# Substitutions in a minibinder against a Roadblock/LAMTOR2 domain protein

The target is a Roadblock/LAMTOR2 domain-containing protein from an Acidobacteriota bacterium, possibly one domain of a longer chain. The site consists of its C-terminal strand and the neighbouring loops and helices.

Target sequence: MFESRERLADDIRHLLAAVRHEADGRYACLMEPGRILFESPEPEAREEWALRRLLEERSAALFSLPGSMAGEGPAEDLFEGWEQDDFLLAFVNGRVALAVACPDAEAVRDAVMRPLRALADRLFRYNETWRLDEKGRGFFLGSARLDVVVVGRAG

Starting 68-residue minibinder: SKLEEYEKIALDRANKILSEYGDKAKNPEIKVEIKKHGVRVILTIEYNGNKIIYFIEAGPPEFYEELQ

A model of the two together, with the target as the first chain:
């Protein structure tokens, strides 16, 4: 049980790094409103610390985006002042968000989907709060449970 | 058919998201991609100098595997 949870956490860290690497990302994290649960890499560079702070400060606004939690928060305040990166966002069951700061989120969106789906599966097992159907079918990716949003600069 | 149901689900969700932005969304665009096992709807909006792209997908588990 606890060994399984620690292994799931290690898997989550590995898969988060895989998503970041596939996106050529500078920083990635999994978060709840106001709380970072996992990150990649652990910040060392100035930009990594700045991205962590930005995402932590904006986490509540992330969960207010239209389509993620039926919120009404417009995106204009999310990443104001940070023009070096796109952000690939993924919302898992409306409760945990992935954020990846990367050069071109639209271009890599399809490529990250395989490790992203594996990550979502591990999060389900880690929390034990995610629903499967009564027969273990239709896991976490039934119709439209995984919402992916790209936020970049207009062109 | 199942694809028609998936298309309706994805389009309904895209339109709901767009309605939440109201007139604040500029140059909204919806693209529909019919795949072998499912549907992807891509909603693109411009808002206050930001490009926001929603990838709205409906389909069975094998659909998400083929998106790779």
């Amino acid at each position: 049980m606890f060994e399984s949870r620690e292994r799931l956490a290690d898997d989550i860290r590995h898969l988060l790094a895989a998503v970041r690497h596939e996106a050529d990302g500078r920083y990635a994290c999994l978060m709840e409103p106001g709380r970072i649960l996992f990150e990649s890499p652990e910040p060392e560079a100035r930009e990594e610390w700045a991205l962590r702070r930005l995402l932590e400060e904006r986490s509540a606004a992330l969960f207010s985006l239209p389509g993620s939690m039926a919120g009404e928060g417009p995106a204009e305040d999310l990443f104001e002042g940070w023009e070096q990166d796109d952000f690939l966002l993924a919302f898992v069951n409306g409760r945990v968000a992935l954020a990846v700061a990367c050069p071109d989120a639209e271009a890599v969106r399809d490529a990250v989907m395989r490790p992203l789906r594996a990550l979502a599966d591990r999060l389900f097992r880690y929390n034990e709060t995610w629903r499967l159907d009564e027969k273990g079918r239709g896991f976490f990716l039934g119709s439209a449970r995984l919402d992916v949003v790209v936020v970049g600069r207009a062109g | 058919s199942k694809l028609e149901e998936y298309e309706k689900i994805a389009l309904d969700r895209a339109n709901k998201i767009l309605s939440e932005y109201g007139d604040k969304a500029k140059n909204p665009e919806i693209k529909v991609e019919i795949k072998k096992h499912g549907v992807r709807v891509i909603l693109t909006i411009e808002y206050n100098g930001n490009k926001i792209i929603y990838f709205i997908e409906a389909g069975p588990p094998e659909f998400y595997e083929e998106l790779q």

All structures and effects on binding described here come from computation, not measurement. Each step makes substitutions in the working design, the best binder so far.

## The third strand and its flanks

Step 1 puts serine in place of Gly49, in the loop before the binder's third strand, and predicted binding is stronger. Both residues form a backbone hydrogen bond with target Ala154, so serine may help by making the loop less flexible. Elsewhere, binder Lys24 gains a salt bridge with target Glu76, and binder Glu57 loses one with target Arg117. Ser49 is kept.

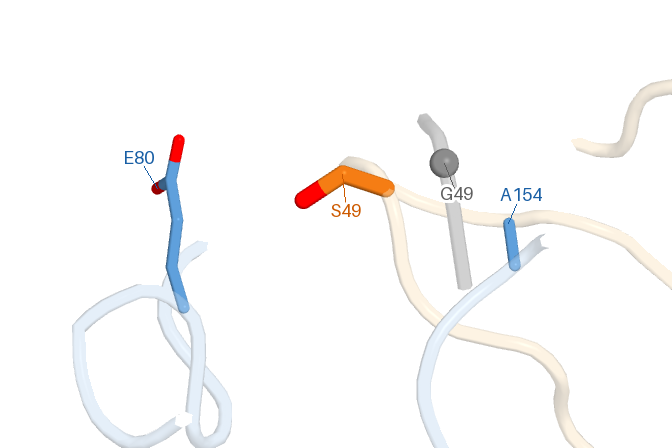
Serine (orange, new) in place of Gly49 (gray, old), with target Glu80 and Ala154 in blue. In every panel, a dashed line is a polar contact in that particular model; the description keeps to bonds found in a majority of the models.

Step 2 puts valine in place of Glu20, phenylalanine in place of Tyr54, tyrosine in place of Glu57 and glutamine in place of Glu65. The variant scores above the working design. In the first helix, Val20 rests against target Gly73 and Pro74 instead of Pro66. On the third strand, Phe54 keeps target Val149 but gives up Pro66, and Tyr57 trades a salt bridge with target Arg109 for a hydrogen bond. Gln65 has no lasting contact at this stage. All four carry forward, and none can be credited alone.

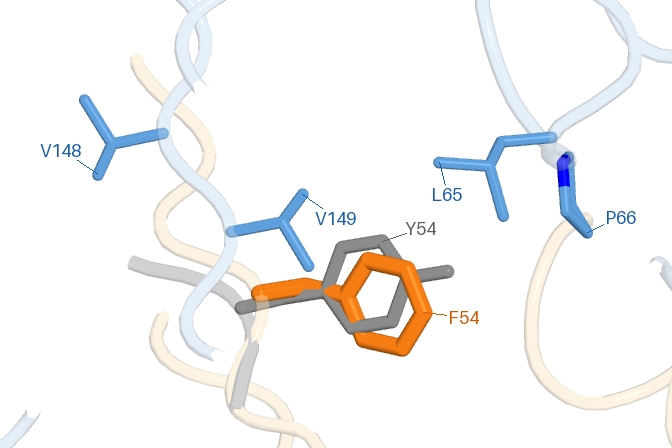
Phenylalanine in place of Tyr54, with target Leu65, Pro66, Val148 and Val149.

Step 3 tries glycine in place of Arg13, arginine in place of Lys24, tyrosine in place of Phe54 and isoleucine in place of Phe55. Predicted binding is far weaker, and the binder cannot be placed reliably. In the working design, Arg13 and Lys24 form salt bridges with target Asp147 and Glu76, respectively, while Phe55 lies against target Arg109 and Val148. Losing the Arg13 charge or the Phe55 ring could contribute, as could a helix loosened by glycine.

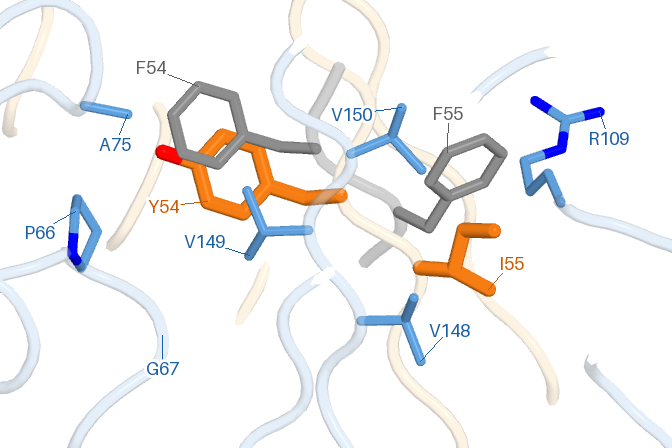
Isoleucine in place of Phe55 and tyrosine in place of Phe54, with target Pro66, Arg109 and Val148 to Val150.

With tyrosine in place of Asn50, asparagine in place of Ile53, valine in place of Pro61 and proline in place of Leu67, the step 4 variant is expected to be a much weaker binder. Tyr50 reaches target Phe79, but Asn53 retains only the backbone bond to target Val150, losing isoleucine's packing against Val150 and Glu106. Pro67 lets go of target Arg117. The lost packing plausibly outweighs the new contact.

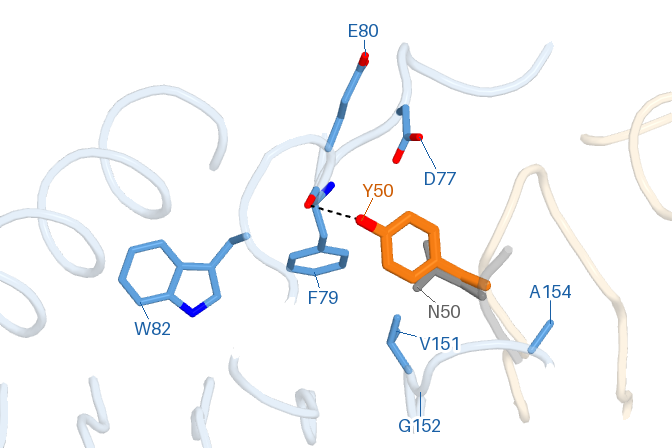
Tyrosine in place of Asn50, with target Phe79, Val151 and Gly152.

## The second helix and the interface rim

Step 5 puts alanine in place of Pro61, in the second helix, and scores below the working design. Proline only grazes target Ser143, and alanine only grazes Gly142. These contacts explain little; proline's rigid ring may help set the start of the helix.

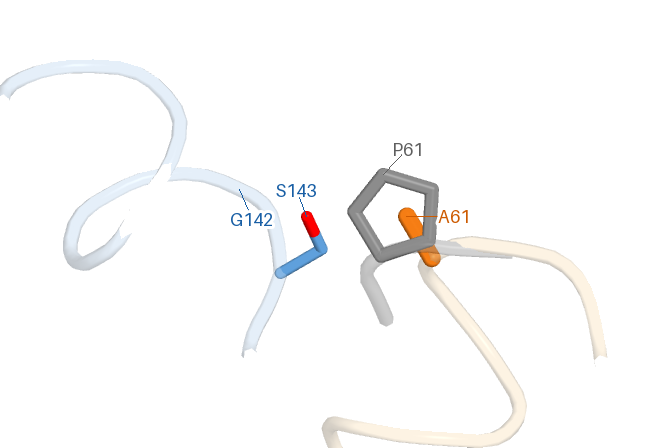
Alanine in place of Pro61, with target Gly142 and Ser143.

In step 6, glutamate in place of Asn48 makes predicted binding far weaker. This loop asparagine hydrogen-bonds to the backbone of target Glu76, whereas glutamate hardly reaches that residue. Glutamate's side chain cannot donate a hydrogen bond and brings negative charge toward an acidic neighbour, which probably accounts for the loss. Binder Glu46 and Tyr64 also lose their packing against the target.

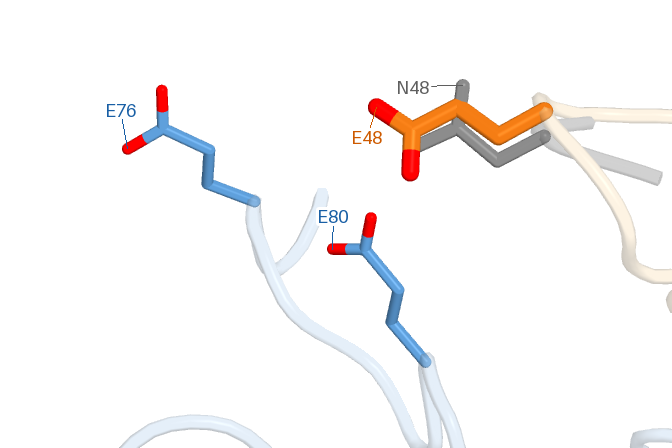
Glutamate in place of Asn48, with target Glu76 and Glu80.

Step 7 combines arginine in place of Lys24, glutamine in place of Arg40, leucine in place of Phe55 and glutamate in place of Pro61. The result is expected to be a weaker binder. Leu55 preserves the contacts of phenylalanine, and Gln40 removes a positive charge near target Arg109. However, Arg24 lacks lysine's salt bridge with target Glu76, and hydrogen bonds to target Arg109 and Arg117 disappear elsewhere. Replacing Pro61 may again carry a cost.

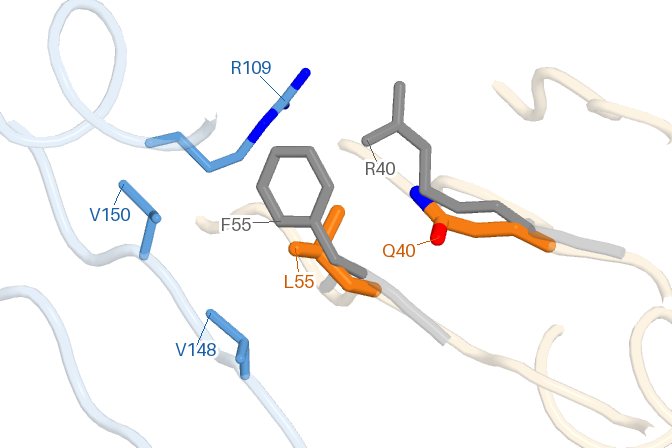
Leucine in place of Phe55 and glutamine in place of Arg40, with target Arg109, Val148 and Val150.

Step 8 puts phenylalanine in place of Val20, isoleucine in place of Lys24, valine in place of Phe55 and arginine in place of Pro61. It scores far below the working design, and the modelled complex is too uncertain to show new contacts. Isoleucine cannot replace the salt bridge to target Glu76, and valine may be too small to span target Arg109 and Val148.

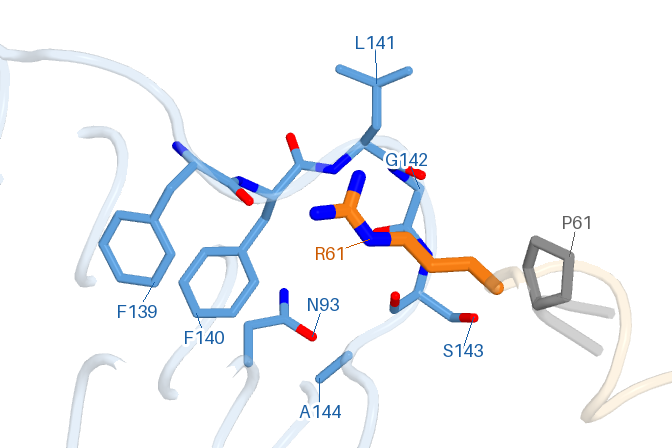
Arginine in place of Pro61, overlaid on the working design's pose, with target Asn93 and Phe139 to Ala144.

Glycine in place of Glu62, in step 9, leaves predicted binding about the same. Neither residue at this second-helix position stays in contact with the target. Elsewhere, gains at target Asp110 and Val150 accompany losses at Arg109, Arg117 and Arg145. The working design retains Glu62.

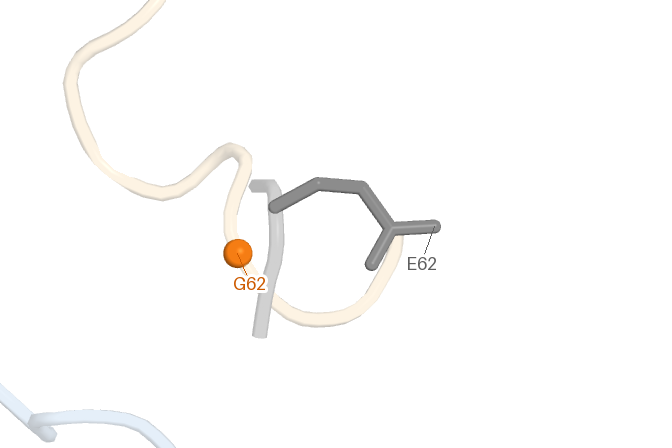
Glycine in place of Glu62, with no target residue near enough to draw.

## The hairpin turn and the outer surface

Step 10 puts leucine in place of Asn50, at the start of the third strand, and the variant is expected to be a stronger binder. Asparagine contacts target Val151 and hydrogen-bonds to the backbone of Gly152. Leucine forfeits that bond but fits against both Val151 and Arg153, suggesting that nonpolar packing along the target strand is worth more here. Leu50 joins the working design.

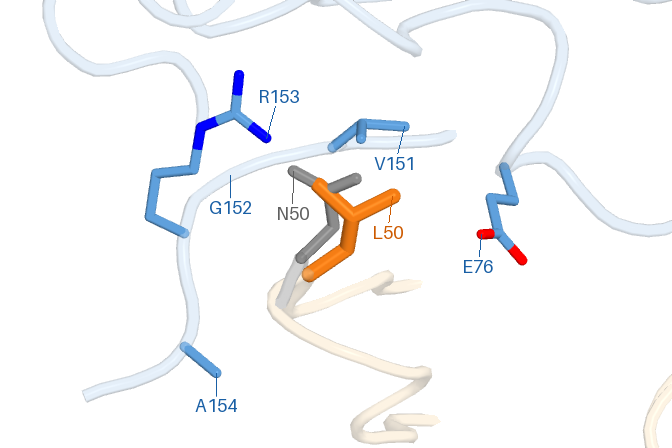
Leucine in place of Asn50, with target Glu76 and Val151 to Ala154.

Step 11 returns glycine in place of Ser49, and predicted binding is weaker. The backbone bond to target Ala154 persists, though binder Leu67 loses its packing against target Arg117. As in step 1, the comparison suggests that a less flexible turn suits this site.

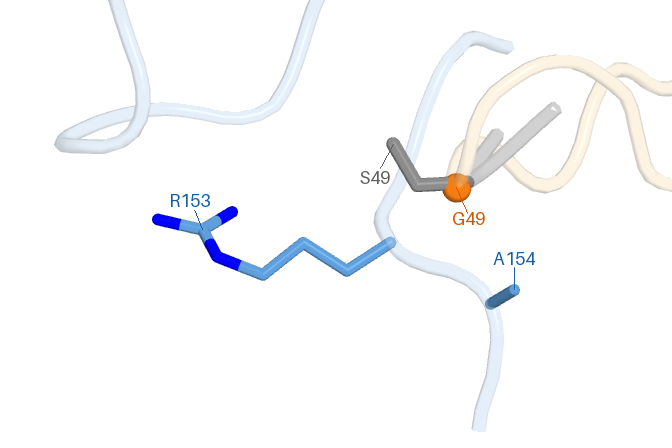
Glycine in place of Ser49, with target Arg153 and Ala154.

Step 12, with lysine in place of Glu29 on the first strand, scores below the working design. Neither side chain engages the target consistently, so the contacts offer no explanation.

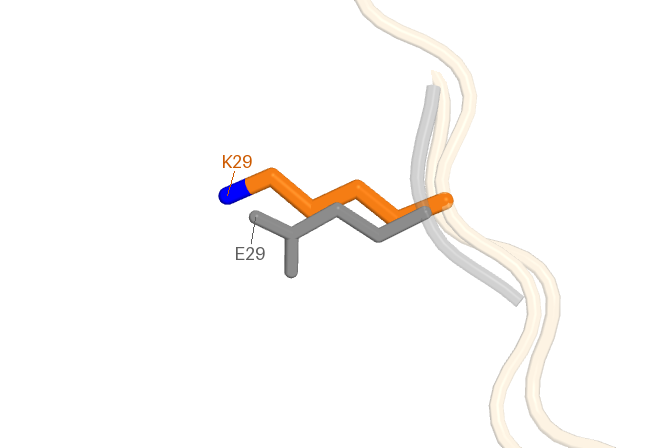
Lysine in place of Glu29, with no target residue close enough to show.

Step 13 brings phenylalanine in place of Tyr21, aspartate in place of both Tyr47 and Ser49, and histidine in place of Glu66. Predicted binding is much weaker. Both tyrosines normally lean on target Pro74; that packing vanishes and the binder shifts. Asp47 also sets a negative charge beside target Glu76, a likely source of repulsion. Asp49 keeps the backbone bond to target Ala154, and His66, like glutamate, only brushes target Arg117.

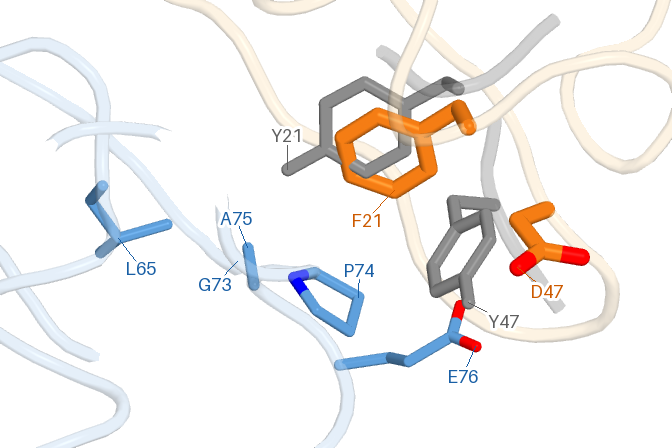
Phenylalanine in place of Tyr21 and aspartate in place of Tyr47, with target Gly73 to Glu76.

## The helices and sheet across the site

Step 14 puts alanine in place of Arg13, phenylalanine in place of Tyr21, aspartate in place of Tyr57 and tyrosine in place of Gln65. This is expected to be a weaker binder. Ala13 loses the salt bridge with target Asp147, and Asp57 scarcely meets target Arg109 despite its opposite charge, perhaps because it is too short. Phe21 keeps target Pro74. Tyr65 lies against target Arg117, to which the Gln65 backbone hydrogen-bonds in the working design. The binder shifts, and its Leu67 leaves target Met113, Arg117 and Leu146.

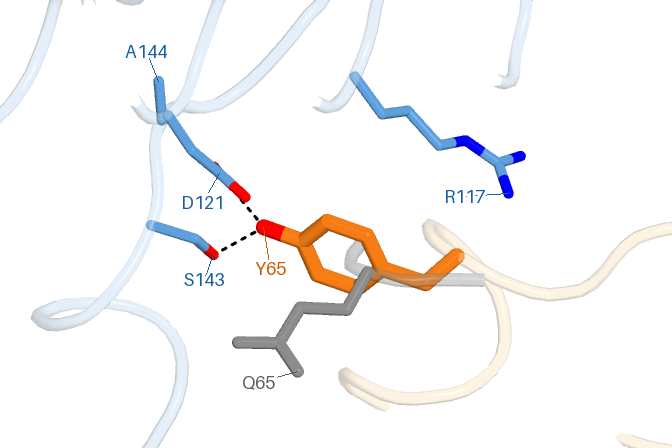
Tyrosine in place of Gln65, with target Arg117, Asp121, Ser143 and Ala144.

Step 15 has glycine in place of Ser49, tyrosine in place of both Leu50 and Phe54, and serine in place of Gln65. It scores far below the working design. Tyr50 and Tyr54 add hydrogen bonds to the target backbone at Phe79 and Pro66, respectively. However, Tyr50 loses target Arg153, and binder positions 65 and 67 release target Arg117. Gly49 is already unfavorable alone, and the added bonds apparently do not compensate.

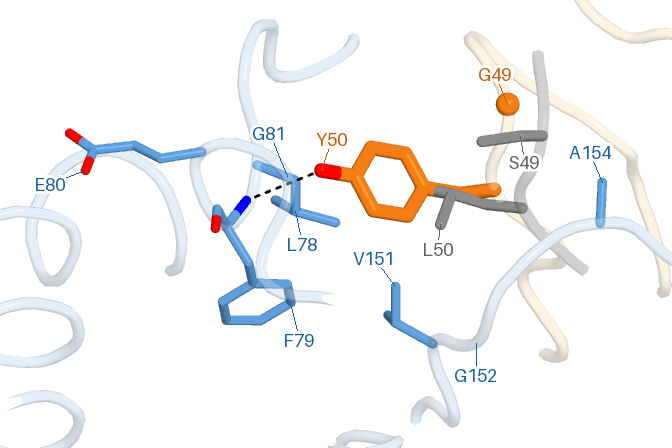
Tyrosine in place of Leu50 and glycine in place of Ser49, with target Leu78, Phe79, Val151 and Ala154.

With asparagine in place of His37 in step 16, predicted binding is weaker. This loop position has no persistent target contact in either form. Binder Gln65 gains packing against target Ser143, which leaves the decline unexplained.

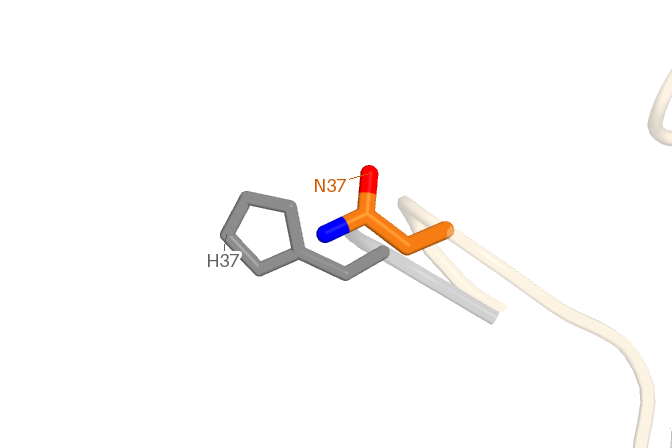
Asparagine in place of His37, with no target residue within drawing range.

Step 17 puts tyrosine in place of Arg40, leucine in place of Glu46, phenylalanine in place of Tyr47 and arginine in place of Lys51. The variant scores below the working design. Leu46 still meets target Ala154, Arg51 preserves the salt bridge with target Glu106, and Tyr40 only skims target Arg109. Phe47 loses tyrosine's packing against target Pro74 and Glu76, and the binder's C-terminal backbone loses hydrogen bonds to target Arg117. Either loss could contribute.

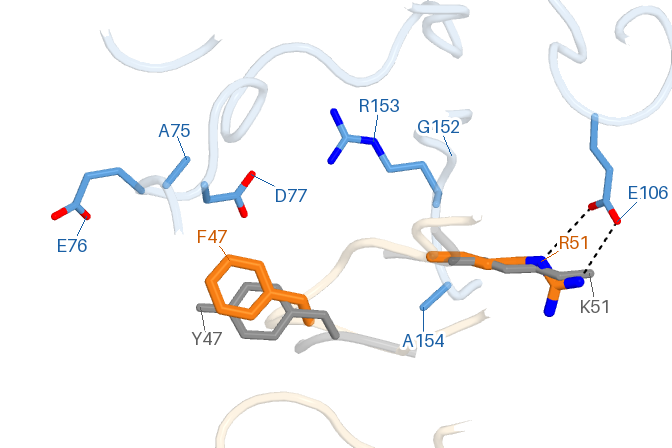
Arginine in place of Lys51 and phenylalanine in place of Tyr47, with target Glu76, Glu106 and Gly152.

## The whole interface

The best design is that of step 10, which carries Val20, Ser49, Leu50, Phe54, Tyr57 and Gln65. Its modelled interface is confident, and its predicted binding is far stronger than that of the starting design.

Final sequence: SKLEEYEKIALDRANKILSVYGDKAKNPEIKVEIKKHGVRVILTIEYNSLKIIFFIYAGPPEFYQELQ

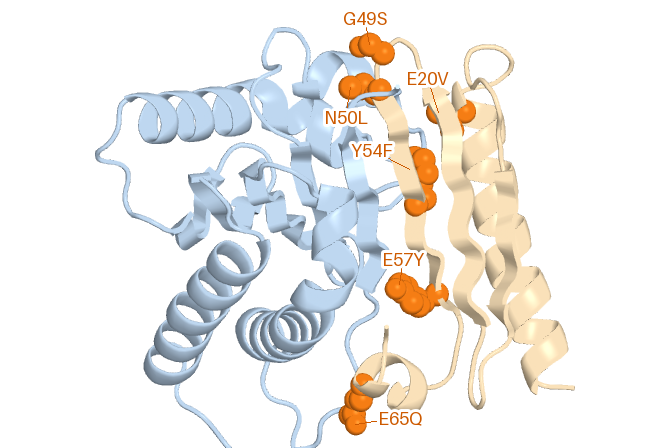
The final complex, with the target in pale blue, the binder in pale orange and the side chains that differ from the start as orange spheres.

The predictions favor a binder that pairs with the target's last strand, with backbone bonds from binder positions 49, 51, 53 and 55 to target Ala154, Gly152, Val150 and Val148. Nonpolar Leu50, Ile53, Phe54 and Phe55 cover the target's run of valines, while binder Lys51 and Tyr57 meet target Glu106 and Arg109. Single substitutions give the clearest preferences: asparagine over glutamate at binder position 48, serine over glycine at 49, leucine over asparagine at 50 and proline over alanine at 61.

Combined substitutions suggest, less firmly, keeping binder Tyr21 and Tyr47 against target Pro74, binder Arg13 near target Asp147, and binder Leu67 against target Met113, Arg117 and Leu146. The predictions disfavor acidic side chains near target Glu76, and variants that put a polar residue at binder position 53 or remove the ring at 55. They also favor retaining binder Glu29 and His37, so a position without target contacts is not necessarily free to change.